# A nanobody against a DUF5675 domain: mutations at a methionine-bearing loop

The most distinctive residue of this site is a methionine, a greasy, flexible side chain on a loop that also carries charged groups. The target is a DUF5675 domain-containing protein from Pseudodesulfovibrio, and the binder is a nanobody of 118 residues. Every structure and every effect on binding described here was calculated; nothing was measured.

Target sequence: MLKKVELMRVEQGDEGTFGVLRLEGRAYCVTLEPPDRDNMANMSCIPAGHYMCRLVESPRFGRTFEVMNVPGRSHILLHPGNVVGDTRGCVLLGREFGRLRGDRAVLNSGKTFAGFLEQCGDVNEFAFMVTNAYEE

Starting nanobody: QVQLQESGGGLVQPGGSLRLSCIASGRVSDIVGYGWFRQVPGKERTFVSGINFVKTKTYYVNSVKGRFTISRDRAKNTVYLQMNSLKPEDTAVYYCAAELKGEADAYWGQGTQVTVSS

In silico complex, binder last:
């Protein structure tokens, strides 16, 4: 039963925040978030820290997980998308890093996100730890 | 509540300049930052530039760095976007957004059209 998900951010820059998602300590996929803009709504990745994610129903994305209790933020989801322009703070899941039309991206996001939901099974919540590995 | 009104858009030739303004009214003392976003038909709004008063920082998407400058006049409750060396790719409706202390959602203006063409 999935209990812990970790987002290990490995690169931070003006093109985005790039990471690896680990499920119970095993590398599963890569991630993309906006650049760190000090948790400003609609323009920044969320702060590093310990969160809980809960299963929600998104009108746009269907069944997904919301990151709970982000200071000053709401509706931070894990969802499909390829480039930073596809998110205003949510965590995009993809199979691998790449480029789309000149923009740095995560690829195969739809299939990867569906696979993530399969890994979750019937779990309604999990611990979600976000770490800025580039600061170590 | 905060109300935002953009102005300064228009038609300009490539290489030209425009200065966008966004005047805020209402609960302006709670504003902790502003953002400029832009939207082309058929696509979602995308970030252009932002300013954070608490950290005293400005932010830019890579495609506008060195060409655009965000600034504010606190006395007038106005944020500006100075746009230099404009390119056809900068053509969009530009929206101002304000982030308020303690609120998750931003407040948005109605937008101003910028068109860059010869």
């Amino acid at each position: 039963m999935l209990k812990k998900v970790e987002l290990m951010r490995v690169e931070q820059g003006d093109e985005g925040t790039f990471g690896v998602l680990r499920l119970e300590g095993r590398a599963y996929c890569v991630t993309l978030e906006p650049p760190d803009r000090d948790n400003m709504a609609n323009m920044s990745c969320i702060p590093a820290g310990h969160y809980m994610c809960r299963l929600v129903e998104s009108p746009r994305f269907g069944r997904t997980f919301e990151v709970m209790n982000v200071p000053g933020r709401s509706h931070i989801l894990l969802h499909p998308g390829n480039v930073v322009g596809d998110t205003r703070g949510c965590v995009l899941l993809g199979r691998e890093f790449g480029r789309l039309r000149g923009d740095r991206a995560v690829l195969n996001s739809g299939k990867t996100f569906a696979g993530f939901l399969e890994q979750c099974g019937d779990v309604n919540e999990f611990a979600f730890m976000v770490t800025n590995a580039y600061e170590e | 509540q905060v109300q935002l009104q953009e102005s300064g858009g228009g038609l300009v030739q490539p290489g030209g300049s425009l200065r966008l303004s966004c005047i805020a009214s209402g609960r302006v003392s709670d504003i902790v930052g502003y953002g400029w976003f832009r939207q082309v038909p058929g696509k979602e709004r995308t970030f252009v530039s932002g300013i954070n008063f608490v950290k005293t920082k400005t932010y830019y998407v890579n495609s506008v760095k060195g060409r655009f400058t965000i600034s504010r006049d606190r006395a007038k409750n106005t944020v500006y976007l100075q746009m230099n060396s404009l390119k056809p790719e900068d053509t969009a409706v530009y929206y101002c957004a304000a982030e308020l202390k303690g609120e998750a959602d931003a407040y948005w203006g109605q937008g101003t059209q910028v068109t860059v063409s010869s």

Residues are numbered sequentially along each chain, not by an antibody scheme. The methionine is M40 of the target, with R37 and D38 just before it and A41, N42 and M43 just after. In the starting model, the nanobody's CDR2 covered the first part of this loop: N52 lay against M40, K55 and K57 approached D38, and Y59 sat over R37. Its CDR3 reached A41 through E99, and the separate R73–S74 stretch through A104. Framework residues added contacts at the edges, including E44 with R60 and K65 with D14, both pairs of opposite charge.

## 1. Y59V

Y59 is in the nanobody's CDR2. Its ring lay against the target's R37, and it hydrogen-bonded to D38. The mutation to valine gave a poorer predicted binder than the starting design, which remained the current lead. The model did not place V59 reliably, so no replacement contacts can be read. Valine has neither an aromatic ring nor a hydroxyl, and losing both probably cost contact with R37 and D38.

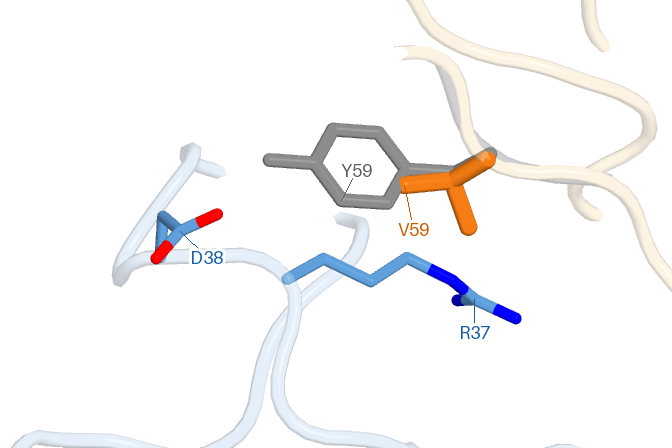
Close-up of Y59V, with the old tyrosine in gray, the new valine in orange laid onto the earlier design's pose, and the target's R37 and D38 in blue. Dashes in these pictures mark polar contacts in a single prediction; the text counts only contacts that most of the models share.

## 2. Y59F

The same tyrosine was next changed to phenylalanine, which keeps the ring but drops the hydroxyl. This mutant also came out behind the current lead in the prediction, and the starting design was kept. F59 had no dependable position in the model. Since the hydroxyl is the only group removed, the lost hydrogen bond to D38 is the likeliest cause.

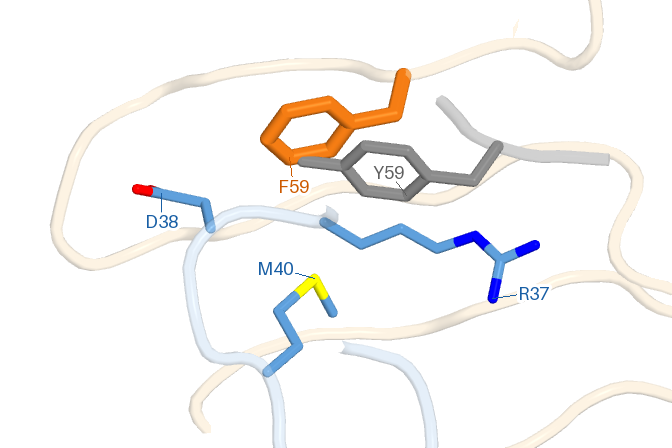
Close-up of Y59F with the target's R37, D38 and M40.

## 3. G50F

G50, also in CDR2, has no side chain and made only marginal contact with the target's M43. The mutation put a large aromatic ring there. It was predicted to destabilize the complex relative to the current lead, so G50 stayed. The modelled position of F50 was too uncertain to interpret. A plausible reason is bulk: a phenylalanine needs room that a glycine does not.

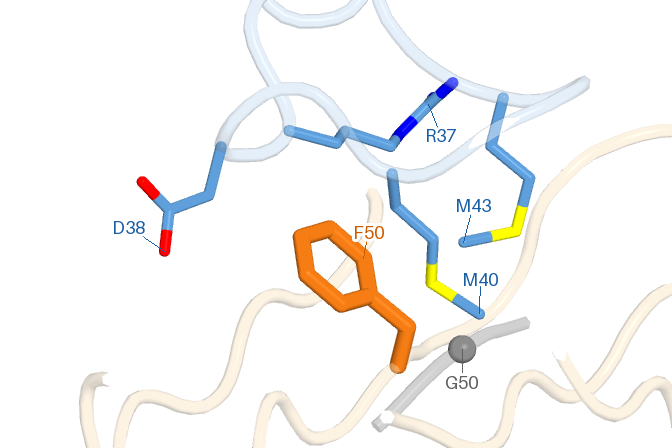
Close-up of G50F with the target's R37, D38, M40 and M43.

## 4. A104G

A104 is in CDR3, where its small side chain lay against the target's R73 and S74. The mutation to glycine removed that methyl group. This mutant was a far better predicted binder than the starting design and became the current lead. In the new model, the backbone of G104 hydrogen-bonded with S74, including a bond to S74's own backbone. Without a side chain, the nanobody's chain could probably come close enough to S74 for these polar contacts.

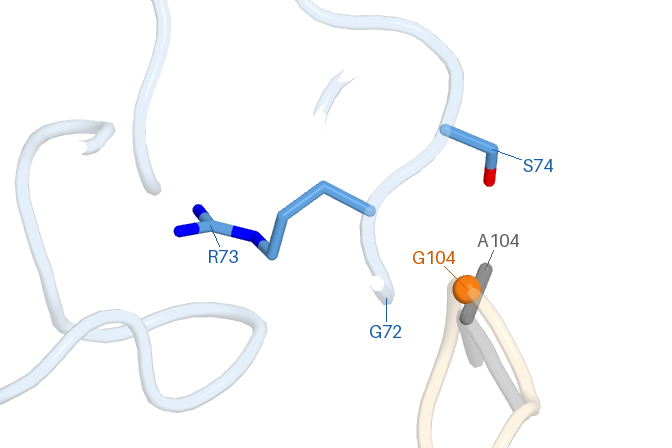
Close-up of A104G with the target's G72, R73 and S74.

## 5. D105T

With G104 in place, the next mutation was at its CDR3 neighbor D105, which hydrogen-bonded to the target's N42. Threonine is still polar but carries no charge. The mutant was a poorer predicted binder than the current lead, and D105 was retained. T105 kept no lasting contact with the target. The lost bond to N42 is the simplest explanation, which suggests that a polar group alone is not enough here.

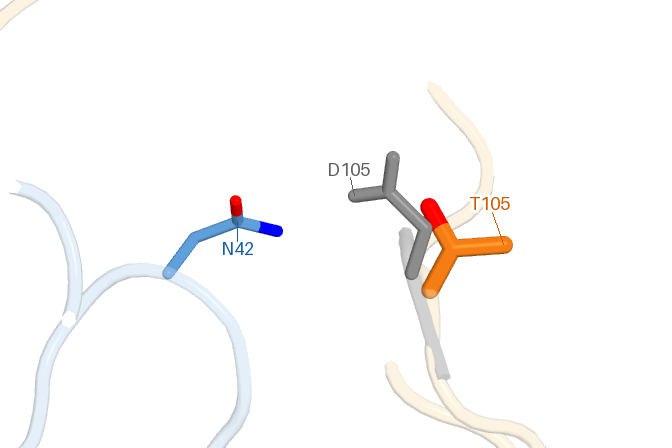
Close-up of D105T with the target's N42.

## 6. N52S

N52 is in CDR2, and its side chain lay against the target's M40. Serine is polar too, but shorter. The mutation was predicted to destabilize the complex strongly, and the current lead kept N52. No trustworthy placement of S52 emerged. The smaller side chain probably covers less of M40, though so large a drop is more than that one contact readily explains.

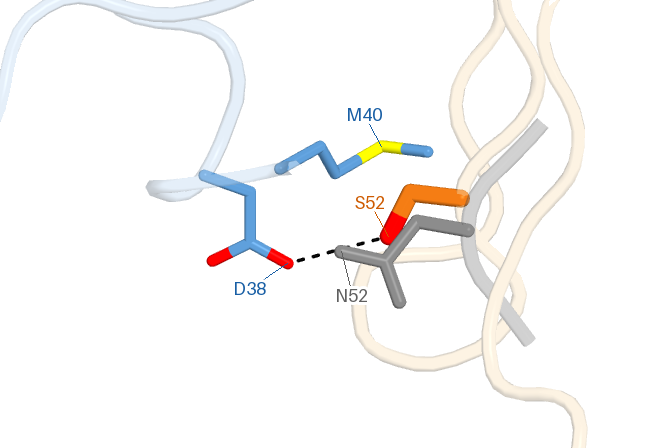
Close-up of N52S with the target's D38 and M40.

## 7. Y59K

In the current lead, Y59 lay against both R37 and D38 of the target and still hydrogen-bonded to D38. The mutation to lysine replaced the ring with a flexible, positively charged chain. This mutant came out far behind in the prediction, and Y59 was kept. The model gave K59 no settled position. A positive charge might suit D38, but it would also sit near the like-charged R37, and the ring is gone.

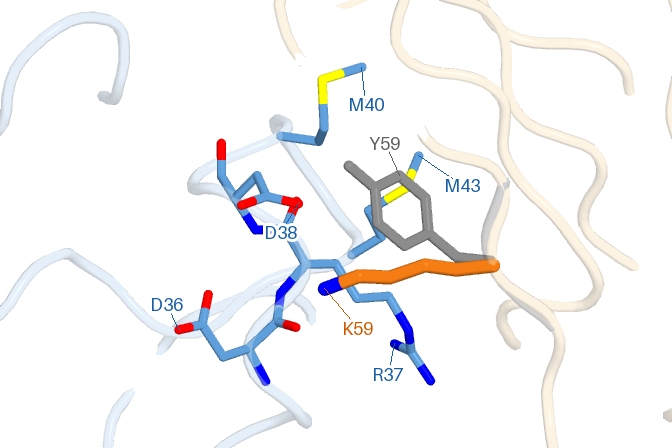
Close-up of Y59K, laid onto the earlier design's pose, with the target's D36, R37, D38, M40 and M43.

## 8. G33Y

G33, the CDR1 position, only grazed the target's M40. The mutation to tyrosine added a large aromatic side chain. It gave a much poorer predicted binder, so the current lead went forward with G33. Y33 could not be placed with any confidence. As at G50, the added bulk probably does not fit, even though an aromatic ring beside a methionine can be favorable in principle.

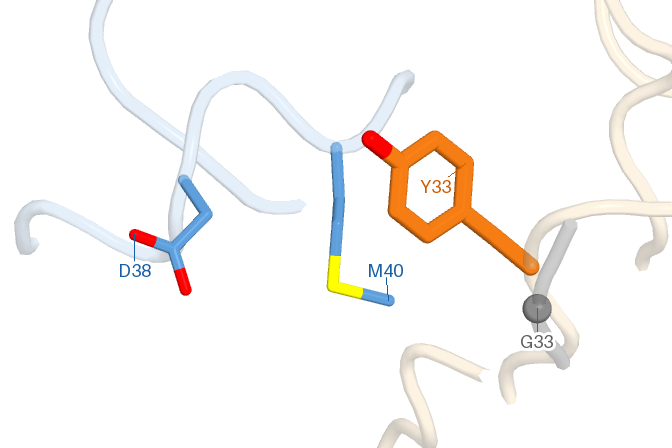
Close-up of G33Y with the target's D38 and M40.

## 9. Y59F

This mutation had been modelled on the starting design; here it was made on the current lead, which carries G104. Y59 again lay against R37 and D38 and hydrogen-bonded to D38. The phenylalanine mutant was much the poorer predicted binder, a larger deficit than before, and Y59 remained. F59 again had no reliable position. The missing hydroxyl is still the likely reason; the contacts do not show why the loss was greater on this background.

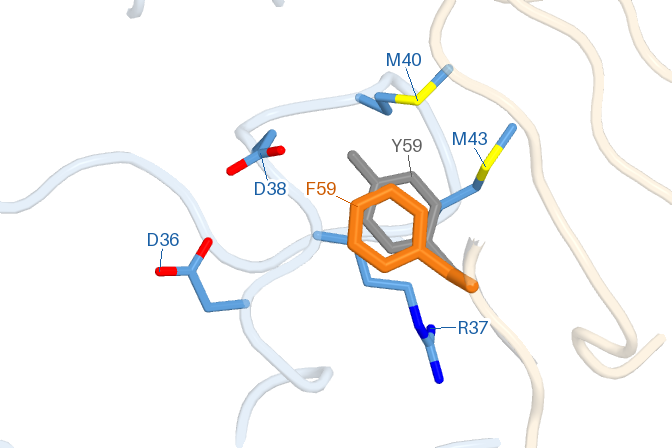
Close-up of Y59F on the G104 background, with the target's D36, R37, D38, M40 and M43.

## 10. A106V

A106, near the end of CDR3, made little contact with the target's N42. Valine is modestly larger and more hydrophobic. The mutation was predicted to stabilize the complex, and the current lead now carried both G104 and V106. V106 lay against A41 and N42, and the nanobody's Y59 also gained contact with M40. The extra hydrophobic surface probably filled space that alanine had left open.

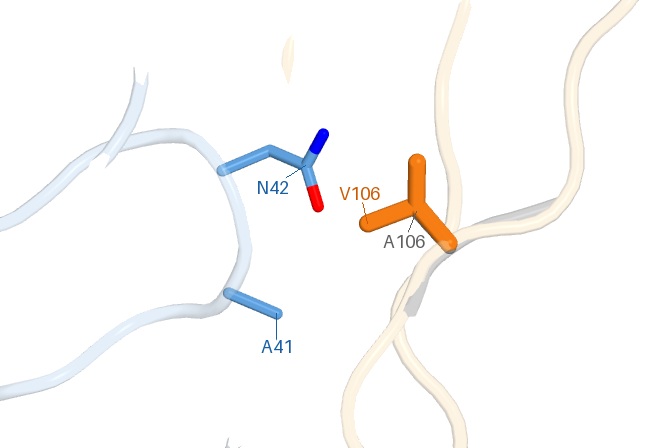
Close-up of A106V with the target's A41 and N42.

## 11. E99M

E99 is in CDR3. It lay against the target's A41, and its side chain hydrogen-bonded to A41's backbone. Methionine is similar in length but uncharged and hydrophobic. The mutant came out behind the current lead in the prediction, and E99 stayed. M99 instead lay against M40 and M43, while Y59 lost its contact with M40 and G104 lost its hydrogen bonds with S74. New greasy contacts apparently did not repay the lost polar ones.

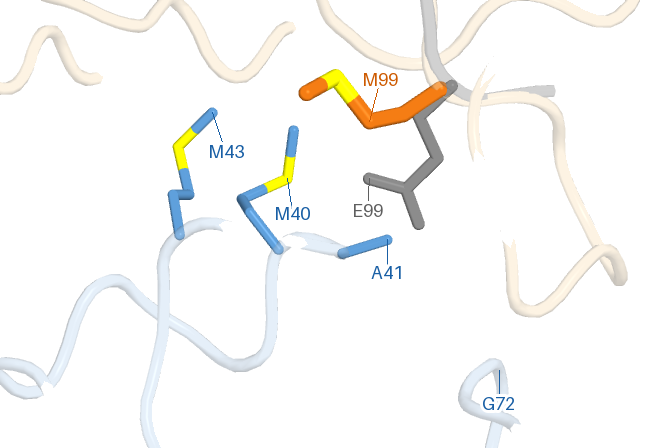
Close-up of E99M with the target's M40, A41, M43 and G72.

## 12. V106L

V106, part of the current lead, lay against the target's A41 and N42. The mutation to leucine lengthened this hydrophobic side chain. It gave a poorer predicted binder, and valine was kept. L106 touched the same two residues, but elsewhere Y59 lost its packing on D38 and G104 its hydrogen bonds with S74. The longer side chain may have disturbed its surroundings, since its own contacts show no loss.

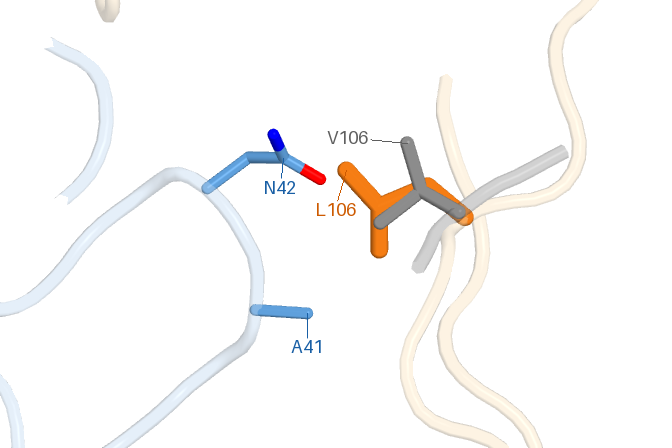
Close-up of V106L with the target's A41 and N42.

## 13. E99D

E99 still lay against the target's A41 and hydrogen-bonded to its backbone. Aspartate keeps the negative charge on a shorter side chain. This mutant was a better predicted binder, and D99 joined G104 and V106 in the current lead. D99 kept both contacts with A41. Nearby, D105 hydrogen-bonded to N42 and H75, and the backbone of V106 bonded to N42; F37 lost its contact with N42, and G104 kept only its backbone-to-backbone bond with S74. The shorter acid may let CDR3 settle better, but this is tentative.

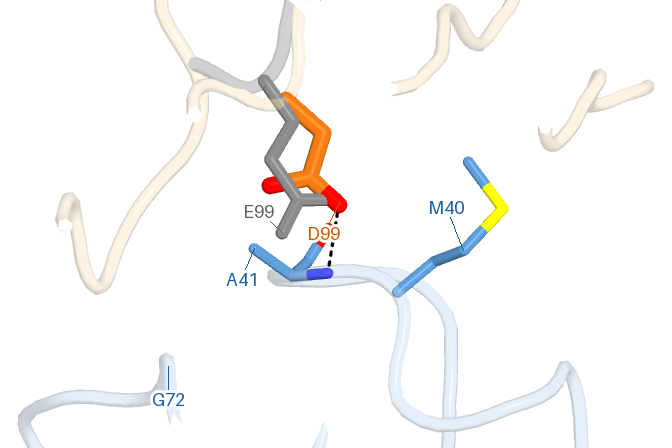
Close-up of E99D with the target's M40, A41 and G72.

## 14. Y59R

Y59 now lay against the target's R37 and M40 and hydrogen-bonded to D38. Arginine is long, positively charged and able to form hydrogen bonds. The mutation was predicted to destabilize the complex severely, and the current lead kept its tyrosine. R59 found no position that could be relied on. As with lysine, a positive charge near R37 is a likely penalty, whatever attraction D38 offers.

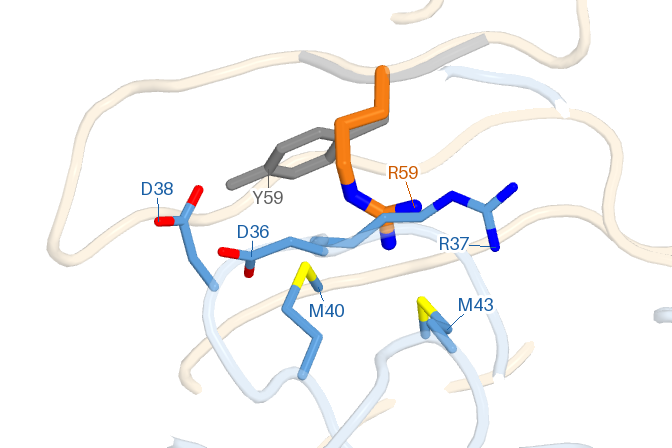
Close-up of Y59R, laid onto the earlier design's pose, with the target's D36, R37, D38, M40 and M43.

## 15. K57R

K57 in CDR2 formed a salt bridge with the target's D38. Arginine keeps the positive charge on a larger head group. The mutant was predicted to bind about as well as the current lead, which was left unchanged. R57 kept the salt bridge and also lay against D38. Charge seems to be what matters most here, and both residues supply it.

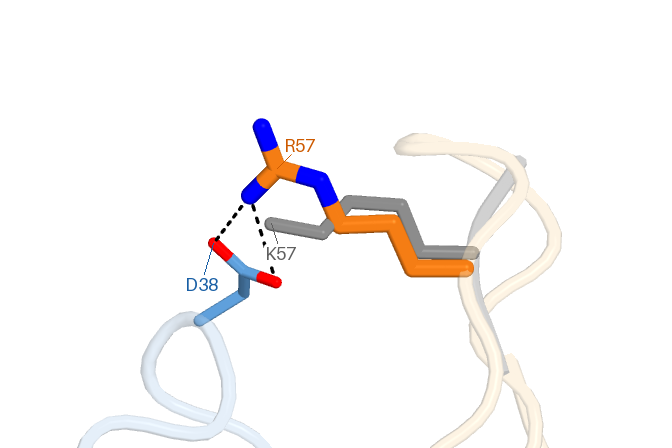
Close-up of K57R with the target's D38.

## 16. Y59D

Y59 had the same contacts as before: R37 and M40 at its side, and a hydrogen bond to D38. Aspartate is short and negatively charged. The mutant was a far poorer predicted binder, and Y59 stayed in the current lead. D59 had no clear placement. Its charge could attract R37 but would repel D38, and it offers no ring to cover M40.

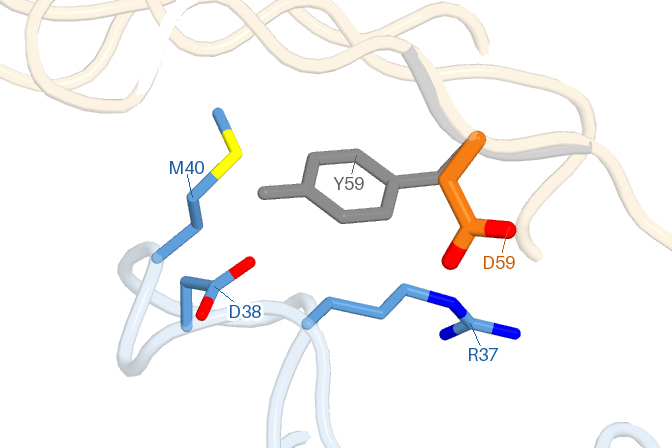
Close-up of Y59D, laid onto the earlier design's pose, with the target's R37, D38 and M40.

## 17. G33P

G33 in CDR1 still made only slight contact with the target's M40. Proline is smaller than tyrosine but makes the backbone rigid. This mutation, too, came out far behind in the prediction, and glycine was kept. P33 had no well-defined position. Both replacements at this site add side-chain atoms to a glycine, so lack of room is a reasonable inference; lost backbone flexibility may also contribute.

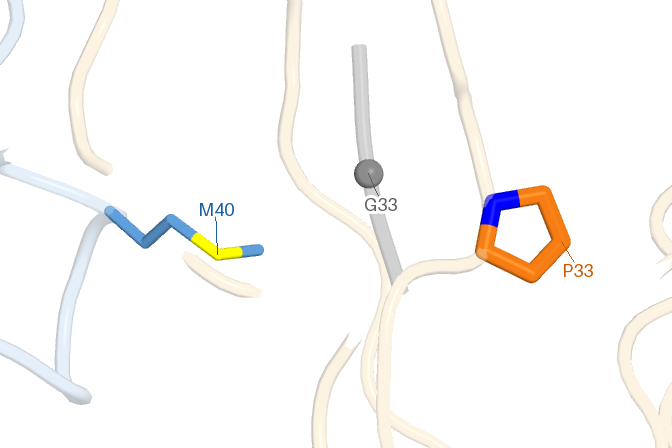
Close-up of G33P, laid onto the earlier design's pose, with the target's M40.

## The final design

The best predicted design carries A104G, A106V and E99D, and is predicted to bind far better than the starting nanobody.

Final nanobody: QVQLQESGGGLVQPGGSLRLSCIASGRVSDIVGYGWFRQVPGKERTFVSGINFVKTKTYYVNSVKGRFTISRDRAKNTVYLQMNSLKPEDTAVYYCAADLKGEGDVYWGQGTQVTVSS

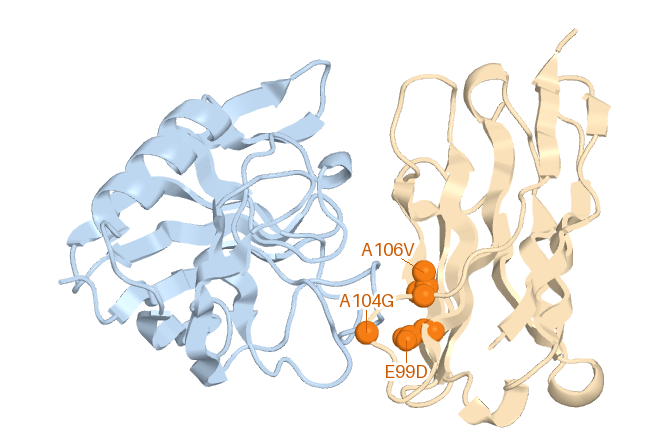
The whole final complex, with the target in pale blue, the nanobody in pale orange, and the side chains that differ from the start as orange spheres.

## What this target wants from a binder

The predictions favor a tyrosine at nanobody position 59, where it meets the target's R37, D38 and M40. Valine, phenylalanine, lysine, arginine and aspartate all fell short, so the ring alone does not suffice, and neither does a charge of either sign. Beside it, position 57 needs a positive charge for D38, from lysine or arginine. N52 is worth keeping against M40, though only serine was compared with it.

In CDR3, the predictions favor an acid at position 99 to bond with A41's backbone, with aspartate ahead of glutamate and methionine behind both. Glycine at 104 suits the approach to S74. Position 105 favors aspartate over threonine, near N42 and H75. At 106, a mid-sized hydrophobic residue did best: valine came out ahead of both alanine and leucine.

Large side chains are best avoided at positions 33 and 50, and even proline was unfavorable at 33. The framework contacts, such as E44 with R60 and K65 with D14, were never varied, so their importance remains open. So does the closeness of the nanobody's R45 to the target's R88, a pairing of like charges that could be worth relieving.